# Side-chain chemistry at a minibinder interface with PilH

The helical site on the protein PilH poses a mixed chemical problem. Exposed valine and tryptophan side chains share the surface with arginine, lysine and glutamine, so a binder must cover nonpolar groups while compensating polar ones for the water it displaces.

The target sequence is: MARILIVDDSPTEMYKLTAMLEKHGHQVLKAENGGDGVALARQEKPDVVLMDIVMPGLNGFQATRQLTKDAETSAIPVIIVTTKDQETDKVWGKRQGARDYLTKPVDEETLLKTINAVLAG

The starting minibinder, of 85 residues, is: SEELYKALMKLSKEGLLQLIMWMGKDIRDQQVKLARRNGKSPKKARKAAEKVIPKIQKIAKGMNKKEQIKLLNDLDGVLDKLLAQ

The predicted pose of the binder on its target:
């Protein structure tokens, strides 16, 4: 049972991820862009953030860095969940402070295992 | 970290250059945000930053991978200072 913030501007992806997480008893918070995601993480202090990269305005790499570098939110693990799958994208995500990087489409088992791993430690 | 350094060294020079250019654009974006917040011209801030980006690119192209990683780390420090403001 965790409070999980999803930051993704795709209604289809938002619906899929929400359904997976709520099925397993998690509470879902939602933001549709990077700026709103950062603000909501600061306000609500979720246990985990699932961050898409491709969004207009503040992109997910930039949003991840803001969360991981701000003392108010730096303790919140960020998992990147995105279609960007090049090695440079993965290394860049890790450099921004992401705890893990998942490439869409993400299956339910992999998503839950990754969330549990970041919550454990 | 040592693990991140090893991952960076596995990238090509072209991959490292791409990361340096992304960092340059992130610095530009934060400079524009700070200008707007401080009541200064975001447009002038963007133009000034955009003159610097091609200069960084030219310098970085001439570097070996270790030098490119050092540049990336230096730019990372610049961005951290801007974000702290």
């Amino acid at each position: 049972m965790a409070r999980i913030l999803i930051v993704d501007d795709s209604p289809t992806e938002m619906y899929k991820l929400t359904a997976m997480l709520e099925k397993h008893g998690h509470q879902v918070l939602k933001a549709e862009n990077g700026g709103d995601g950062v603000a909501l993480a600061r306000q609500e202090k979720p246990d985990v953030v699932l961050m898409d990269i491709v969004m207009p305005g503040l992109n997910g790499f930039q949003a991840t860095r803001q969360l991981t570098k701000d003392a108010e939110t730096s303790a919140i693990p960020v998992i990147i969940v995105t279609t960007k799958d090049q090695e440079t994208d993965k290394v860049w995500g890790k450099r921004q402070g992401a705890r893990d990087y998942l490439t869409k489409p993400v299956d339910e088992e992999t998503l839950l295992k990754t969330i549990n791993a970041v919550l454990a430690g | 970290s040592e693990e991140l350094y090893k991952a960076l060294m596995k990238l090509s020079k072209e991959g490292l250059l791409q990361l340096i250019m992304w960092m340059g654009k992130d610095i530009r974006d934060q400079q524009v945000k700070l200008a707007r917040r401080n009541g200064k011209s975001p447009k002038k801030a963007r133009k000034a930053a955009e003159k610097v980006i091609p200069k960084i690119q030219k310098i970085a192209k001439g570097m070996n991978k270790k030098e490119q990683i050092k540049l990336l780390n230096d730019l990372d420090g610049v961005l951290d200072k801007l974000l702290a403001q």

All structures and binding outcomes here are predicted by a model, and none is measured. Each step makes one swap in the parent, the best binder so far, and is judged against it.

## The basic and nonpolar patches

Per the model, D80S in binder helix 4 probably lowers affinity sharply. The aspartate forms salt bridges with target R65 and K69, whereas serine keeps only a hydrogen bond to R65. Lost charge or lost bulk could be responsible, and this step cannot separate them.

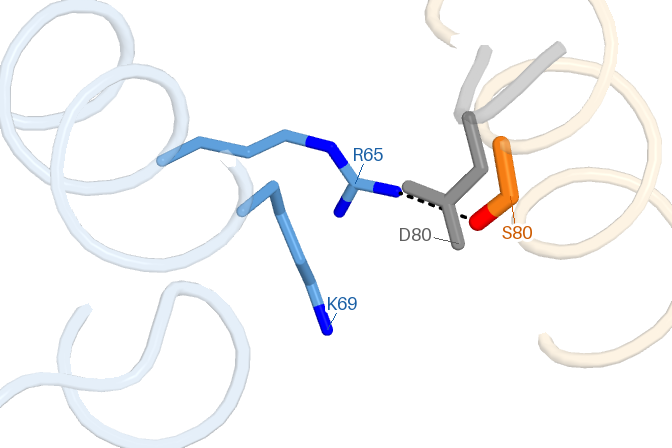
D80S beside target R65 and K69, with the old side chain gray, the new one orange and target residues blue. These views use one predicted model apiece and draw its polar contacts as dashes; the discussion ignores those that don't recur across predictions.

L19F in helix 2 may render the binder far less potent than the parent in predicted binding. Leucine rests against target T88 and W92, and phenylalanine also reaches V91. Elsewhere, binder L72 gains target W92 while binder L11 loses target E87, suggesting that the ring fits only by disturbing its surroundings.

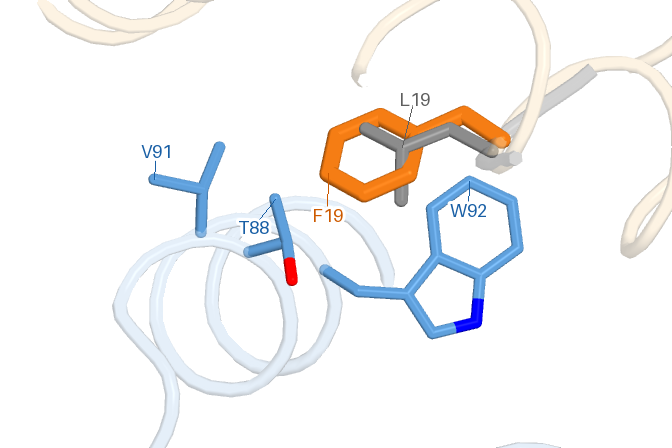
L19F with target T88, V91 and W92.

In the modelled complex, L83R in helix 4 is an affinity-reducing change. Leucine lies against target R65, but arginine meets target Q66 instead. A positive charge is plausibly unwelcome so near R65.

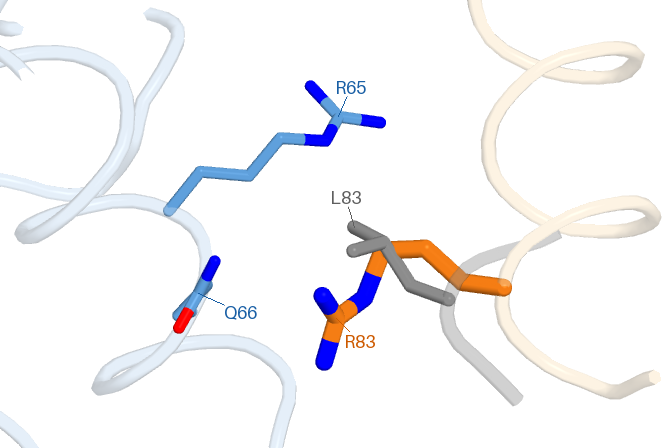
L83R with target R65 and Q66.

According to the model, A7V in helix 1 probably weakens binding greatly. Alanine only grazes target V91, and with valine the binder cannot be placed reliably. The branched side chain may lack room, or suit the helix less well. The starting design remains the parent.

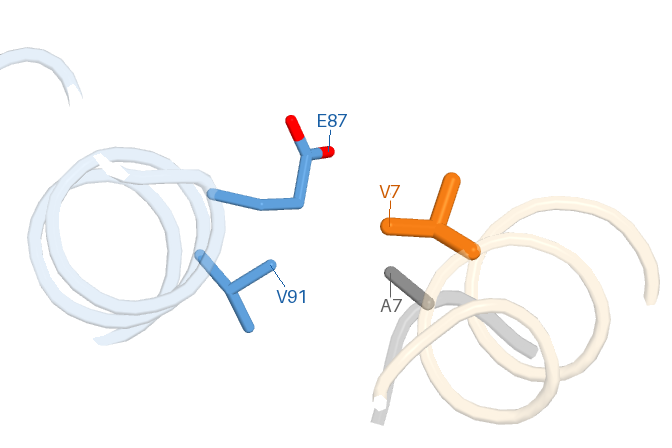
A7V with target E87 and V91.

## Along binder helices 2 and 4

M21L in helix 2 is predicted to make the binder more potent at binding PilH, and it is carried forward. Neither residue contacts the target consistently, so the interface does not explain the gain. Leucine, being less flexible than methionine, may steady the binder's own fold.

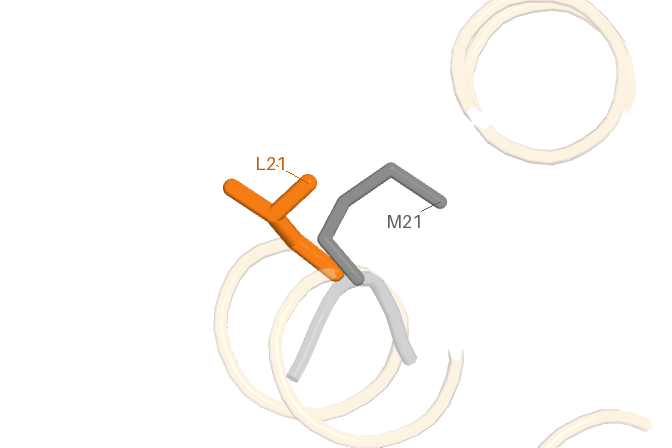
M21L, with no target residue close enough to draw.

For the bound minibinder, D76T in helix 4 is computed to be a strongly affinity-reducing swap. Aspartate makes a backbone hydrogen bond with target R65, forms salt bridges with R65 and R95, and leans on R95. Threonine yields no dependable binding geometry, probably because a neutral, branched residue cannot replace an acid shared between arginines.

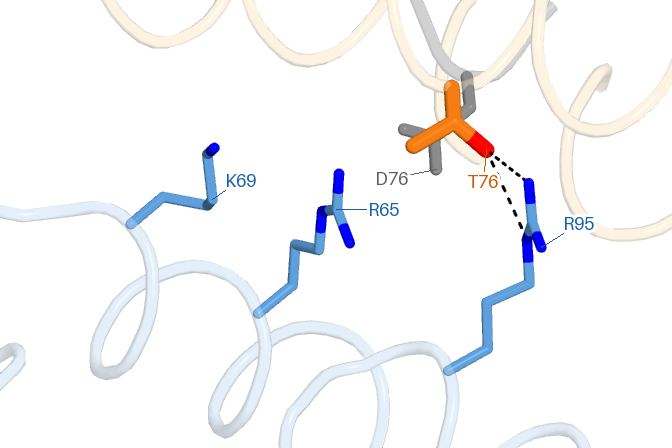
D76T with target R65, K69 and R95.

Per the model, L83G probably boosts affinity, and it joins M21L in the parent. Glycine gives up leucine's contact with target R65 and makes no lasting replacement, so the contacts do not account for the result. Given the loss with arginine, this position may be better without a bulky side chain near R65.

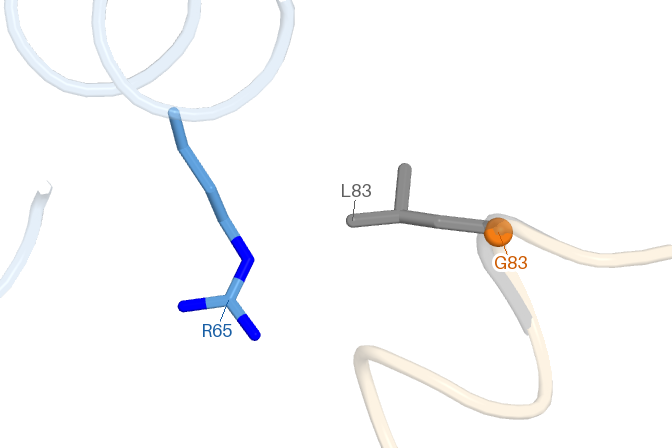
L83G with target R65.

K25E in helix 2 is expected to leave the binder about as potent as the parent, and it is not kept. Neither lysine nor glutamate engages the target steadily, which may be why even a charge reversal matters little.

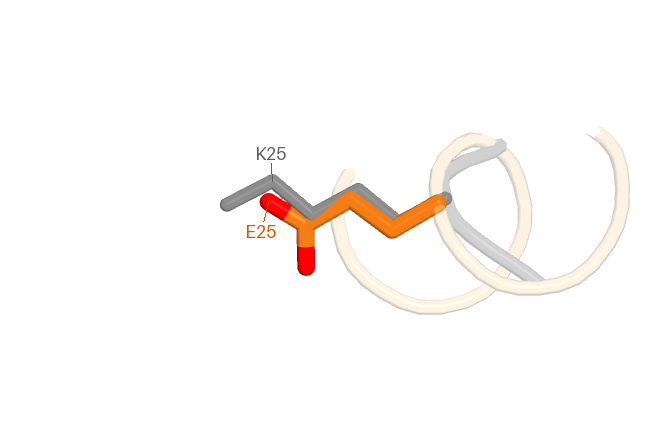
K25E, with no target residue near enough to show.

In the predicted complex, K33Q in helix 2 is a roughly affinity-neutral change, and the parent stands. Lysine's faint touch on target Q66 disappears, as does the packing of binder D80 against target K69. Neither contact appears to contribute much here.

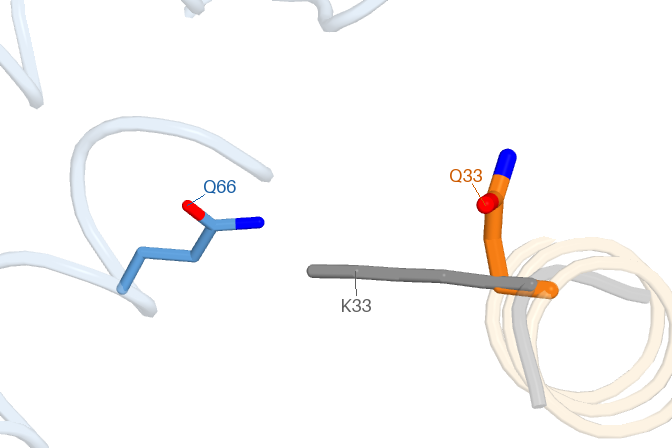
K33Q with target Q66.

## Around target R95, Q62 and R65

By the model's estimate, N73L in helix 4 probably lowers affinity steeply. Asparagine hydrogen-bonds to target R95, while the leucine variant has no trustworthy docked arrangement. Leucine is similar in size but cannot accept a hydrogen bond, which points to a need for the amide.

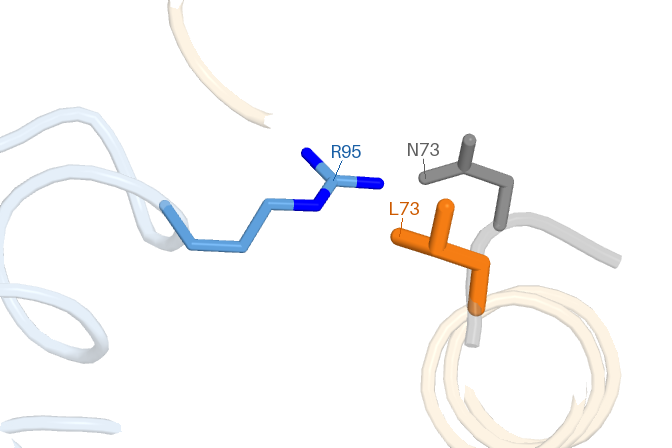
N73L with target R95.

L4P in helix 1 may leave the binder less potent than the parent in computed binding. Leucine's packing against target K94 and R95 is lost. Binder A7 and L8 also leave target V91, and binder D76 stops packing against R95. Proline lacks a backbone amide hydrogen and may distort the helix, spreading the damage.

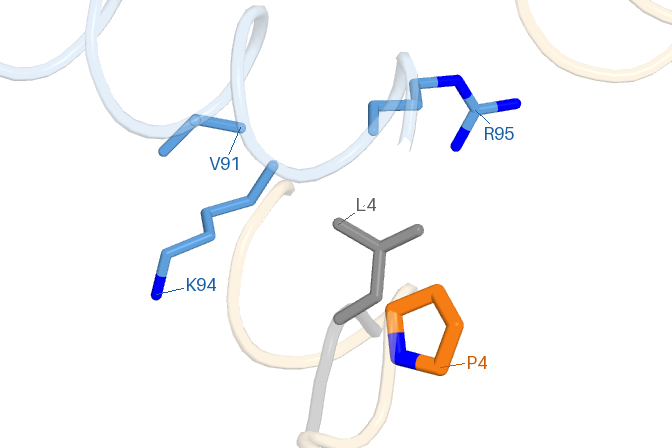
L4P with target V91, K94 and R95.

For the modelled complex, D29Y in helix 2 is a severely affinity-reducing swap. A hydrogen bond to target Q62 gives way to packing against target L58. The new nonpolar contact seems a poor substitute for a short, well-placed polar group.

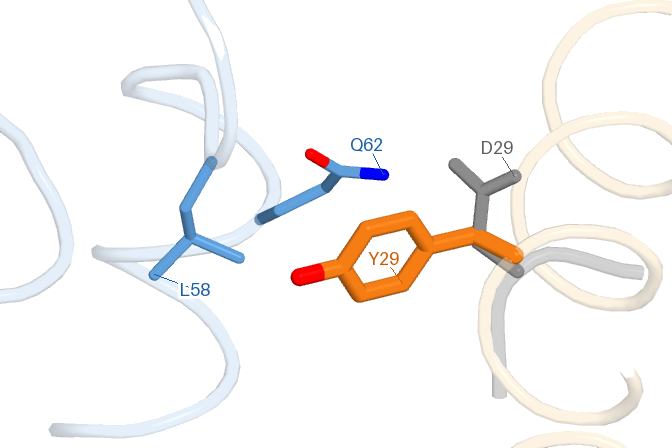
D29Y with target L58 and Q62.

Per the model, L79V in helix 4 probably costs a great deal of affinity. Both residues sit against target R65, yet binder L4 loses target K94 and binder A7 loses target V91. The shorter valine, which is also less suited to helices, may shift how the whole binder is seated.

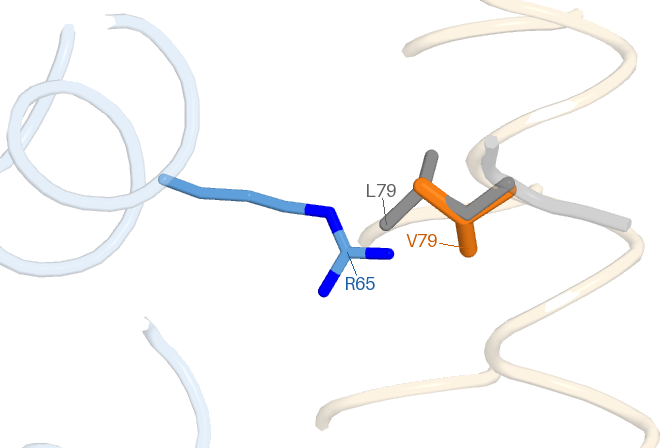
L79V with target R65.

D80L is predicted to leave binding about as potent as the parent's, and it is not adopted. Leucine forfeits the salt bridges to target R65 and K69 but still lies against K69. Set beside the large loss with serine, albeit in an earlier parent, this suggests that size matters more than charge here.

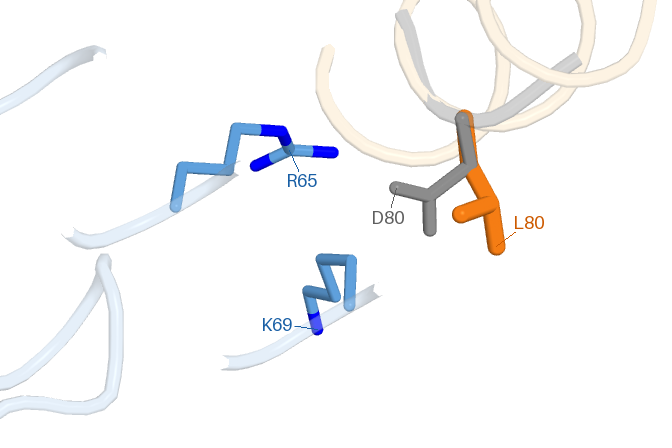
D80L with target R65 and K69.

In the computed complex, N73H is a strongly affinity-reducing change. Histidine merely brushes target R95, losing asparagine's hydrogen bond, and binder A7 comes away from target V91. Since leucine also fares badly, the position appears to need asparagine's particular shape as well as its polarity.

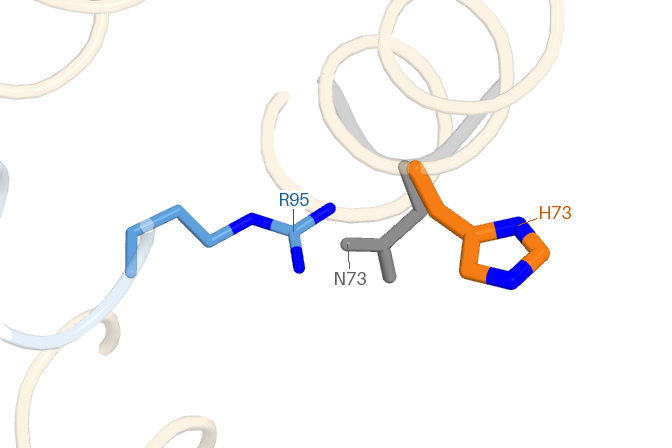
N73H with target R95.

## Binder helix 1 and the target's basic residues

The model indicates that L8E in helix 1 probably raises affinity, and this variant becomes the parent. Glutamate retains leucine's contact with target V91 and adds a salt bridge to target R95. Binder D76 gains a salt bridge to target K69, although it and binder L72 cease packing against R95. Glutamate seems to suit this boundary, offering methylene groups to the valine and a carboxylate to the arginine.

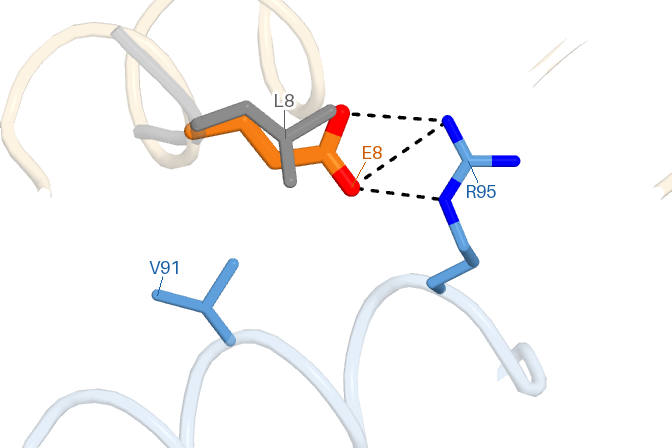
L8E with target V91 and R95.

D80E may leave predicted binding potency about equal to the parent's, so aspartate stays. Glutamate only skims target R65 and K69 in place of the salt bridges. Binder D76 loses its bridge to K69, while binder A7 gains target K94. As with leucine, the salt bridges at position 80 appear dispensable given enough bulk.

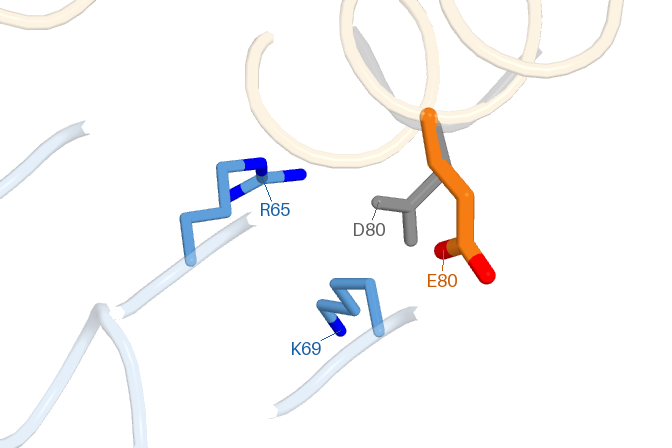
D80E with target R65 and K69.

For the binder modelled on PilH, E8V is an affinity-reducing swap, and glutamate is retained. Valine scarcely reaches target V91 and R95. Binder L72 regains R95, but binder A7 loses V91, and binder D76 loses its salt bridges to target K69 and R95. Like leucine, valine offers R95 no countercharge, which may explain why both trail glutamate.

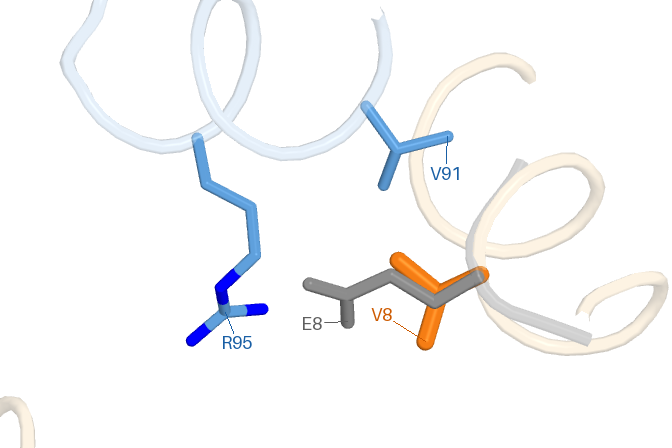
E8V with target V91 and R95.

## The interface as a whole

The best design carries L8E, M21L and L83G. It ranks far above the start, and its interface is predicted with confidence.

Its sequence is: SEELYKAEMKLSKEGLLQLILWMGKDIRDQQVKLARRNGKSPKKARKAAEKVIPKIQKIAKGMNKKEQIKLLNDLDGVLDKLGAQ

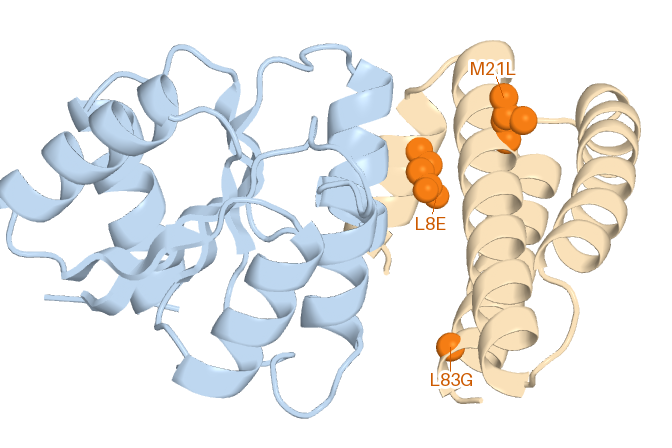
The final complex, with PilH pale blue, the binder pale orange and side chains that differ from the start as orange spheres.

The predictions favor a binder that combines fitted nonpolar packing with specific polar partners. Binder L11, L19, W22 and M23 together cover target T88, V91 and W92, although only L19 among them is tested. Leucine is preferred over the alternatives tried at binder positions 4, 19 and 79, and a small alanine at position 7 beside target V91. Away from the target, position 21 does better with leucine than methionine.

Among the binder's polar positions, the model favors glutamate at 8 and asparagine at 73 for target R95, and aspartate at 76 for target R65, K69 and R95. Aspartate at 29, alongside the untested binder D26, hydrogen-bonds to target Q62. Binder position 80 accepts aspartate, glutamate or leucine, while 83 does best as glycine.

The predictions disfavor extra bulk at binder positions 7, 19 and 29, proline at 4, and short branched residues at 8, 76 and 79. They also argue against replacing the amide at 73, shrinking 80 to serine, and placing arginine at 83 beside the target's own positive charge.